The target is the S1 motif domain of exoribonuclease 2 from Actinobacillus pleuropneumoniae serotype 7.

Target sequence: AVEFDCEIADVSRGGVRAKVIANGAQIFVPFSTLHDKKEEMEFRPEEIALYIKGEKAYQIGQAVKVKLTEVRLETRSIVGNII

The starting design was a minibinder of 64 residues: SRAARAARRRETKEMLPKLRVSARKIARELRNPGISKGERRELKSLLKDVRAQMIAPAEYLANN

Backbone model:
């Protein structure tokens, strides 16, 4: 599928919100798609970042490529995977 | 590689109709007079974003 160049605009308890650079659209990326072991993940709200195995893996302002997976009407979101 | 380009084209051809169907569903819901003002705002924002995500795939398929 077509890949989108995005910038991480937020990191919250459930996932990452990525903003498409070209058009500003918001894509939600669940934490569960970023790592398979929940106990190895730590969301640090003060840094607006997700740590994996003690290392900062995803943070606000980070450039990422995202592939869309679905449009989820119940949560009013476009969902994708960081690749 | 040639195989990678073919897979990307195929996946893009599959994704675009799914986005179009989603856009139609959202547009249908916006015609429902029973939705709240807040719900209408959220659906309009989502529809805008979904339509924006259709542009690059459509251009890719036209050029590839």

The site lay mostly on the target's strands, where F4, A25, L68, V71 and I78 offered a nonpolar surface alongside Q26 and R76. Target loops added A1, V2, N23 and L73. The binder met this surface with two helices. All structures and binding outcomes described here came from computational prediction, not from measurement. Each mutant was compared with the parent, meaning the best design up to that point.

## Mutant 1: E11W + I26W

E11W + I26W greatly reduced predicted binding. In the parent's first helix, E11 hydrogen-bonded to the backbone of target A1, and I26 rested against target L73. The mutant could not be placed reliably on the target. Tryptophan may have been too bulky at one or both positions.

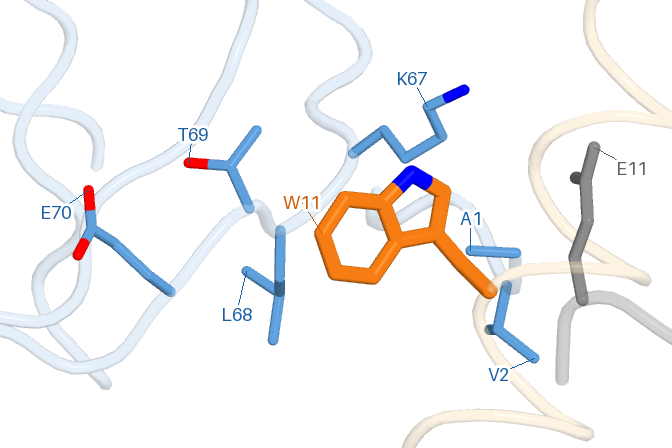
E11W is overlaid on the parent's pose near target A1, V2 and K67, with the old side chain gray, the new one orange and target residues blue. Dashes in these pictures mark polar contacts in a single prediction; some don't hold up in repeat predictions, and the text doesn't count them.

## Mutant 2: I26S + A52W

With I26S + A52W, predicted binding fell sharply. Binder I26 had touched target L73, and A52 in the second helix had touched target N23. No dependable binding mode emerged, so the loss of a nonpolar contact at 26 and crowding at 52 both remained possible causes.

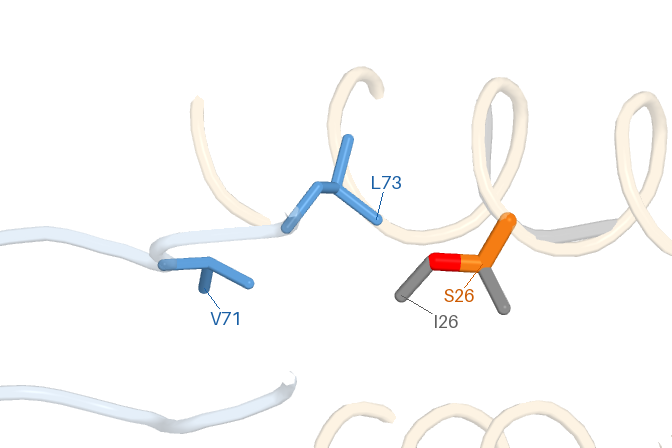
I26S is overlaid on the parent's pose beside target V71 and L73.

## Mutant 3: V50I

V50I strongly reduced predicted binding. The parent's valine, in the second helix, sat against target V71 and I78, whereas the mutant's placement was uncertain. Isoleucine adds only one carbon and keeps valine's chemistry, which suggests that this spot had very little spare room.

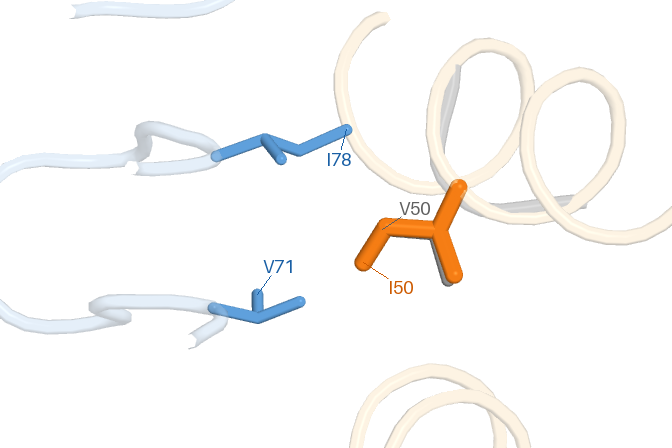
V50I is superimposed on the parent's pose next to target V71 and I78.

## Mutant 4: L43F

L43F improved predicted binding and gave a new parent. Both leucine and phenylalanine at this second-helix position lay against target R76, while binder Y60 lost its contact with target V2. An aromatic ring can stack on arginine's flat, charged group, but the partner stayed the same and the contacts alone did not explain the gain.

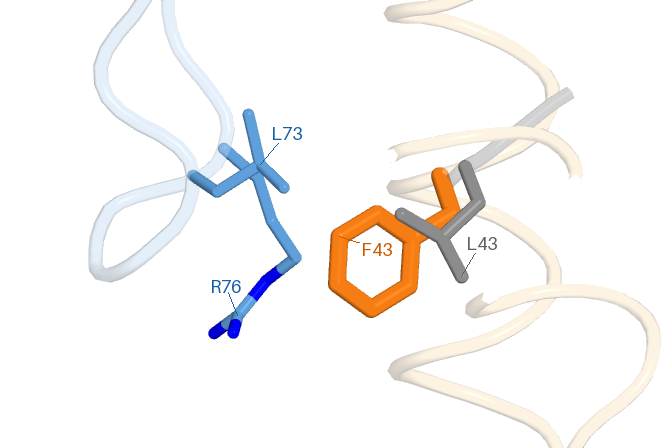
L43F is shown with target L73 and R76.

## Mutant 5: P57L + Y60F

P57L + Y60F improved predicted binding, and both substitutions were carried forward. Late in the parent's second helix, P57 only grazed target V2 and Y60 had no consistent partner. Afterwards, L57 reached target A1, V2 and F4, F60 met target A1, and binder A56 also settled against target F4.

The added nonpolar contact probably helped. Replacing proline, which cannot donate a backbone hydrogen bond, may also have steadied the helix. Neither substitution was tested alone.

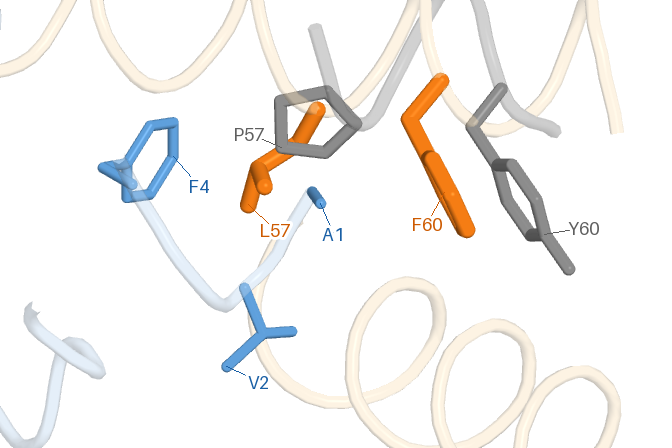
P57L + Y60F is shown with target A1, V2 and F4.

## Mutant 6: D49E

After D49E, predicted binding was greatly reduced. In the second helix, D49 had touched target A25 and hydrogen-bonded to the backbone of target Q26. Glutamate kept only the A25 contact, and a new salt bridge from binder E39 to target R76 did not compensate. The longer side chain may have left its charge against the target without a hydrogen-bond partner.

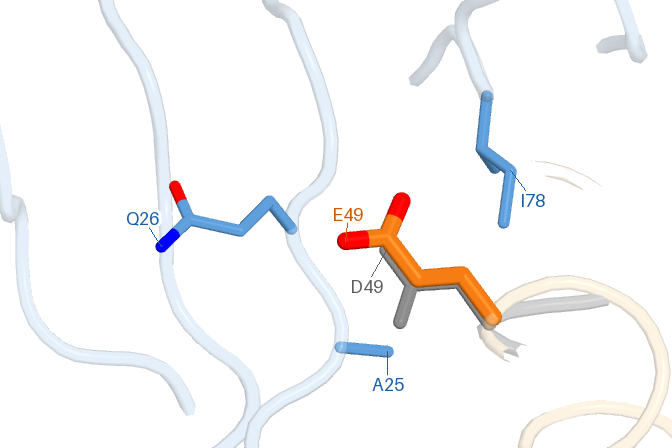
D49E appears beside target A25, Q26 and I78.

## Mutant 7: T12L + S22V

T12L + S22V brought a large reduction in predicted binding. These first-helix positions had contacted target V2 and V71, respectively, but the mutant yielded no reliable complex. Although both partners were nonpolar, larger and greasier side chains did not help, perhaps because one of them did not fit.

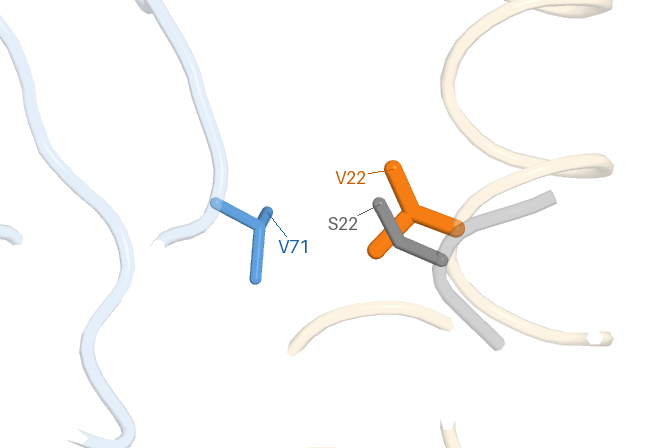
S22V is shown with target V71.

## Mutant 8: A52I + Q53L

With A52I + Q53L, predicted binding improved, and this mutant became the parent. In the second helix, I52 kept alanine's contact with target N23. L53 gave up glutamine's hydrogen bond to N23, retained target F4, A25 and L68, and added target I78. Binder R8, L19 and K25 also picked up contacts with target A1, L68 and L73, respectively.

Leucine plausibly suited these nonpolar surroundings better than an amide did, though the gain belonged to the pair.

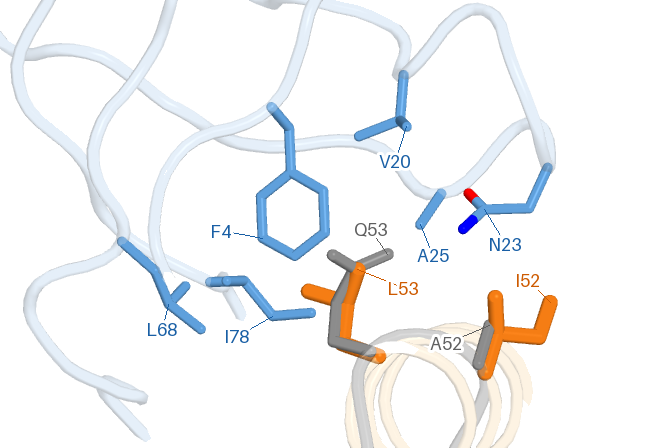
A52I + Q53L is shown among target F4, N23, A25, L68 and I78.

## Mutant 9: L19A + D49F

L19A + D49F reduced predicted binding severely. Alanine shortened a first-helix side chain that had reached target L68, and phenylalanine removed the group that had bonded to the backbone of target Q26. The complex was too uncertain to interpret, and this mutant alone could not separate the two effects.

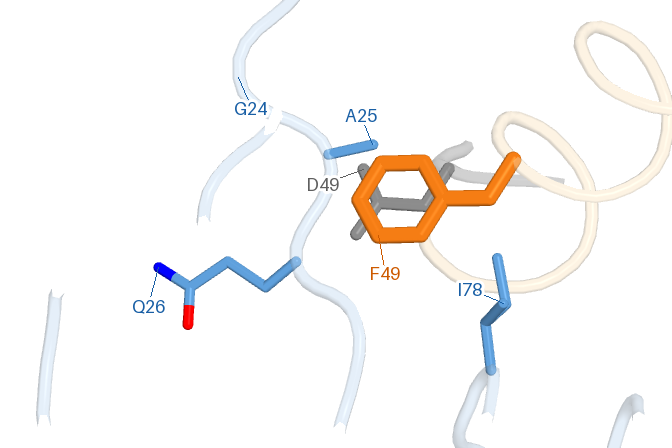
D49F appears with target G24, A25 and Q26.

## Mutant 10: P17E + L53M

P17E + L53M left predicted binding essentially unchanged, so the parent stayed. Position 17 in the first helix had no lasting target contact either way. M53 kept target F4, A25 and L68 and exchanged I78 for V20, while binder L19 and L46 lost target L68 and I78, respectively. Flexible, nonpolar methionine seemed an adequate replacement for leucine.

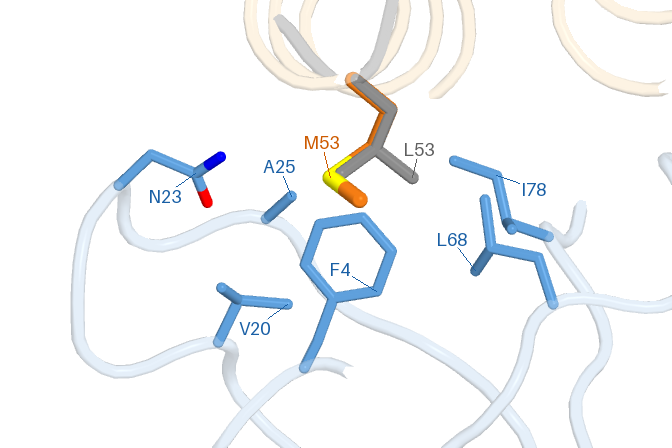
L53M is shown among target F4, V20, A25, L68 and I78.

## Mutant 11: L53H + F60D

For L53H + F60D, predicted binding was reduced. H53 lost target F4 but gained target I27 and a hydrogen bond to the backbone of target Q26. D60 touched target V2 instead of A1. In the first helix, E11 and T12 gained hydrogen bonds to the target backbone, while R8 and L19 lost contacts. The new bonds apparently did not repay the cost of putting polar groups on a nonpolar surface.

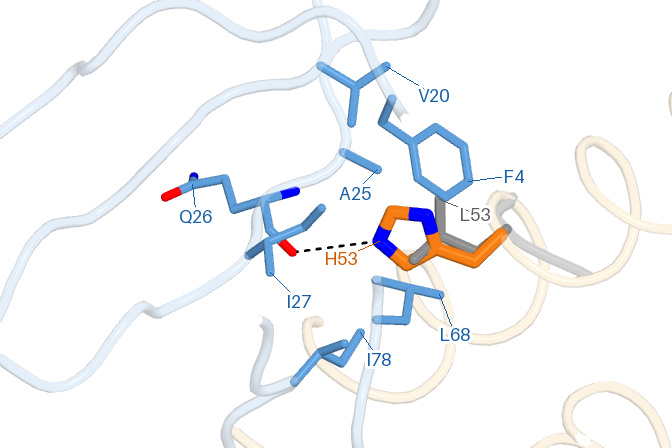
L53H is shown with target F4, A25, Q26, I27 and L68.

## Mutant 12: F43M + L46F

F43M + L46F reduced predicted binding. M43 still touched target R76. Also in the second helix, F46 kept leucine's target partners V71, R76, S77 and I78 and added L73. However, binder R8, L19 and S22 lost their contacts as E11 and T12 gained others. The larger residue at 46 may have shifted the first helix, although methionine could have contributed.

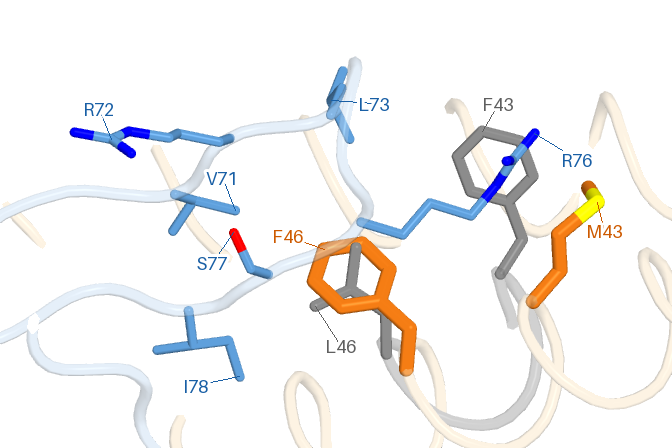
F43M + L46F appears with target V71, L73, R76, S77 and I78.

## Mutant 13: M15V + L46W

With M15V + L46W, predicted binding dropped steeply. In the first helix, M15 had spanned target V2, L68 and T69, whereas the shorter valine scarcely reached L68. W46 gained target L73 but lost I78. Binder I26, E42 and V50 lost packing contacts too, although E39 formed a salt bridge with target R76. Too little reach at 15, too much bulk at 46, or both could account for this.

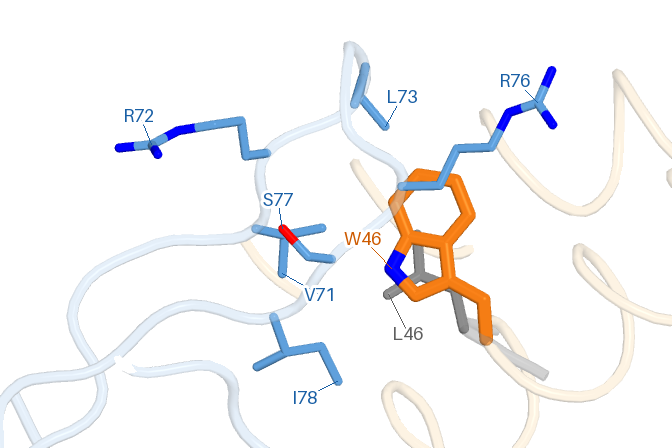
L46W is shown with target V71, L73, R76 and I78.

## Mutant 14: E11D + F43V

E11D + F43V made little difference to predicted binding and was not kept. Binder E11 had formed a salt bridge with target K67, while the shorter D11 hydrogen-bonded to the backbone of target A1. V43 still touched target R76, which gained salt bridges from binder E29 and E39. These interactions may have offset the smaller side chain and the packing lost by binder R8, E42 and F60.

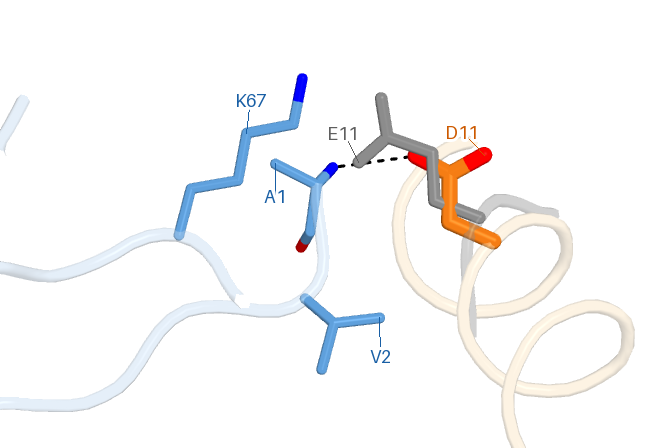
E11D is shown near target A1, V2 and K67.

## Mutant 15: L53R + F60Y

L53R + F60Y greatly reduced predicted binding. Binder L53 had sat among target F4, A25, L68 and I78, with F60 against target A1. The mutant had no trustworthy placement. Burying arginine's charge in a nonpolar patch was the likelier problem, though the added hydroxyl at 60 was not tested separately.

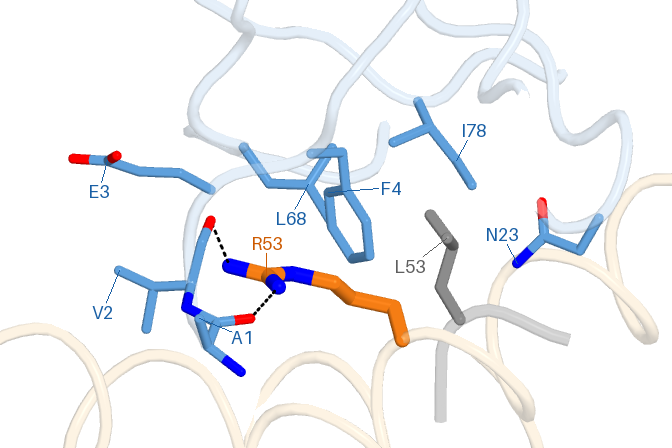
L53R appears among target F4, N23, L68 and I78.

## Mutant 16: D49F

With D49F alone, predicted binding was about unchanged, and the parent was retained. The ring lost aspartate's backbone hydrogen bond but lay across target G24, A25 and Q26, so packing could apparently replace that bond. This also pointed to L19A, alone or in combination, as the source of the loss in mutant 9.

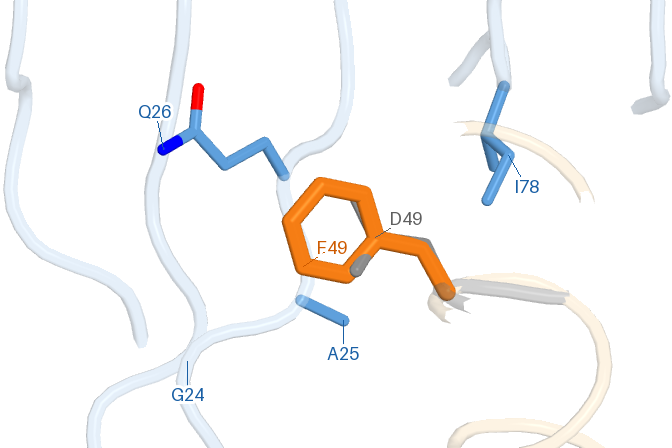
D49F is shown beside target G24, A25, Q26 and I78.

## Mutant 17: F43Y

F43Y left predicted binding at much the same level and was not adopted. Tyrosine lay against target R76 as phenylalanine had, and binder R8 lost its contact with target A1. The hydroxyl offered no evident advantage.

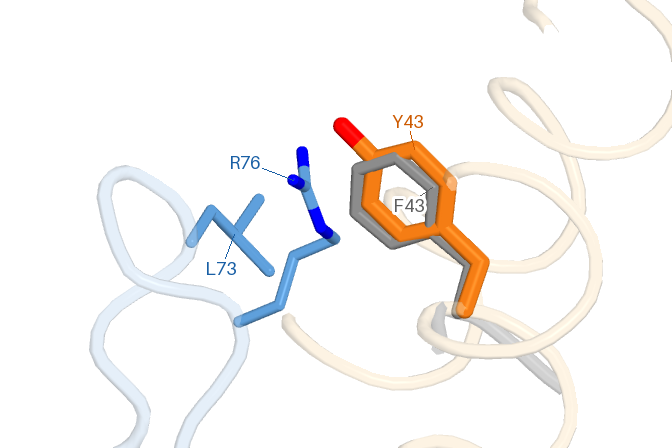
F43Y appears with target L73 and R76.

## The final design

The best design was mutant 8, carrying L43F + A52I + Q53L + P57L + Y60F, all in the second helix. Its predicted binding was greatly improved over the start, and its interface was modelled with confidence.

Final sequence: SRAARAARRRETKEMLPKLRVSARKIARELRNPGISKGERREFKSLLKDVRILMIALAEFLANN

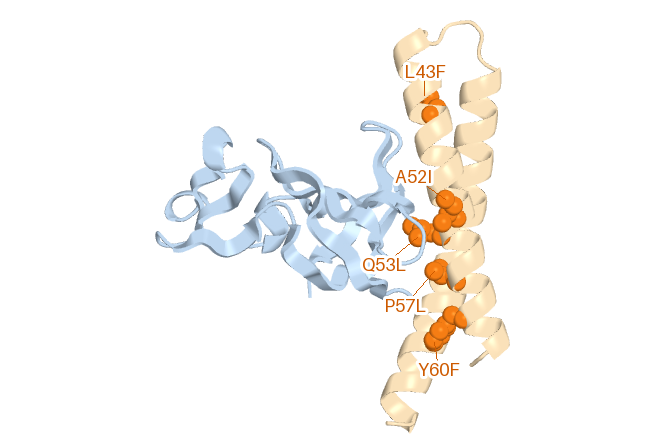
The final complex is shown with the target pale blue, the binder pale orange and the side chains that differ from the start as orange spheres.

## What this target wants

The predictions favored closely fitted nonpolar side chains over the target's strands. Binder position 53 did best with leucine or methionine against target F4, A25 and L68, supported by binder I52, L57 and F60. Binder L46 and V50 suited the surface around target V71 and I78. On the first helix, the favored designs kept long side chains at M15 and L19 to reach target L68, a small S22 by target V71, and I26 by target L73.

There was more freedom near the target's polar groups. Target R76 was well matched by phenylalanine or tyrosine at binder position 43 with acidic E42 nearby, although valine was tolerated together with E11D. Binder position 49 accepted either a hydrogen-bonding aspartate or a phenylalanine that lay along the strand.

The predictions most directly disfavored glutamate at 49 and isoleucine at 50, each only one carbon larger than the original. Paired substitutions also argued against aromatic bulk at 46, histidine or arginine at 53, and shorter side chains at 15 and 19.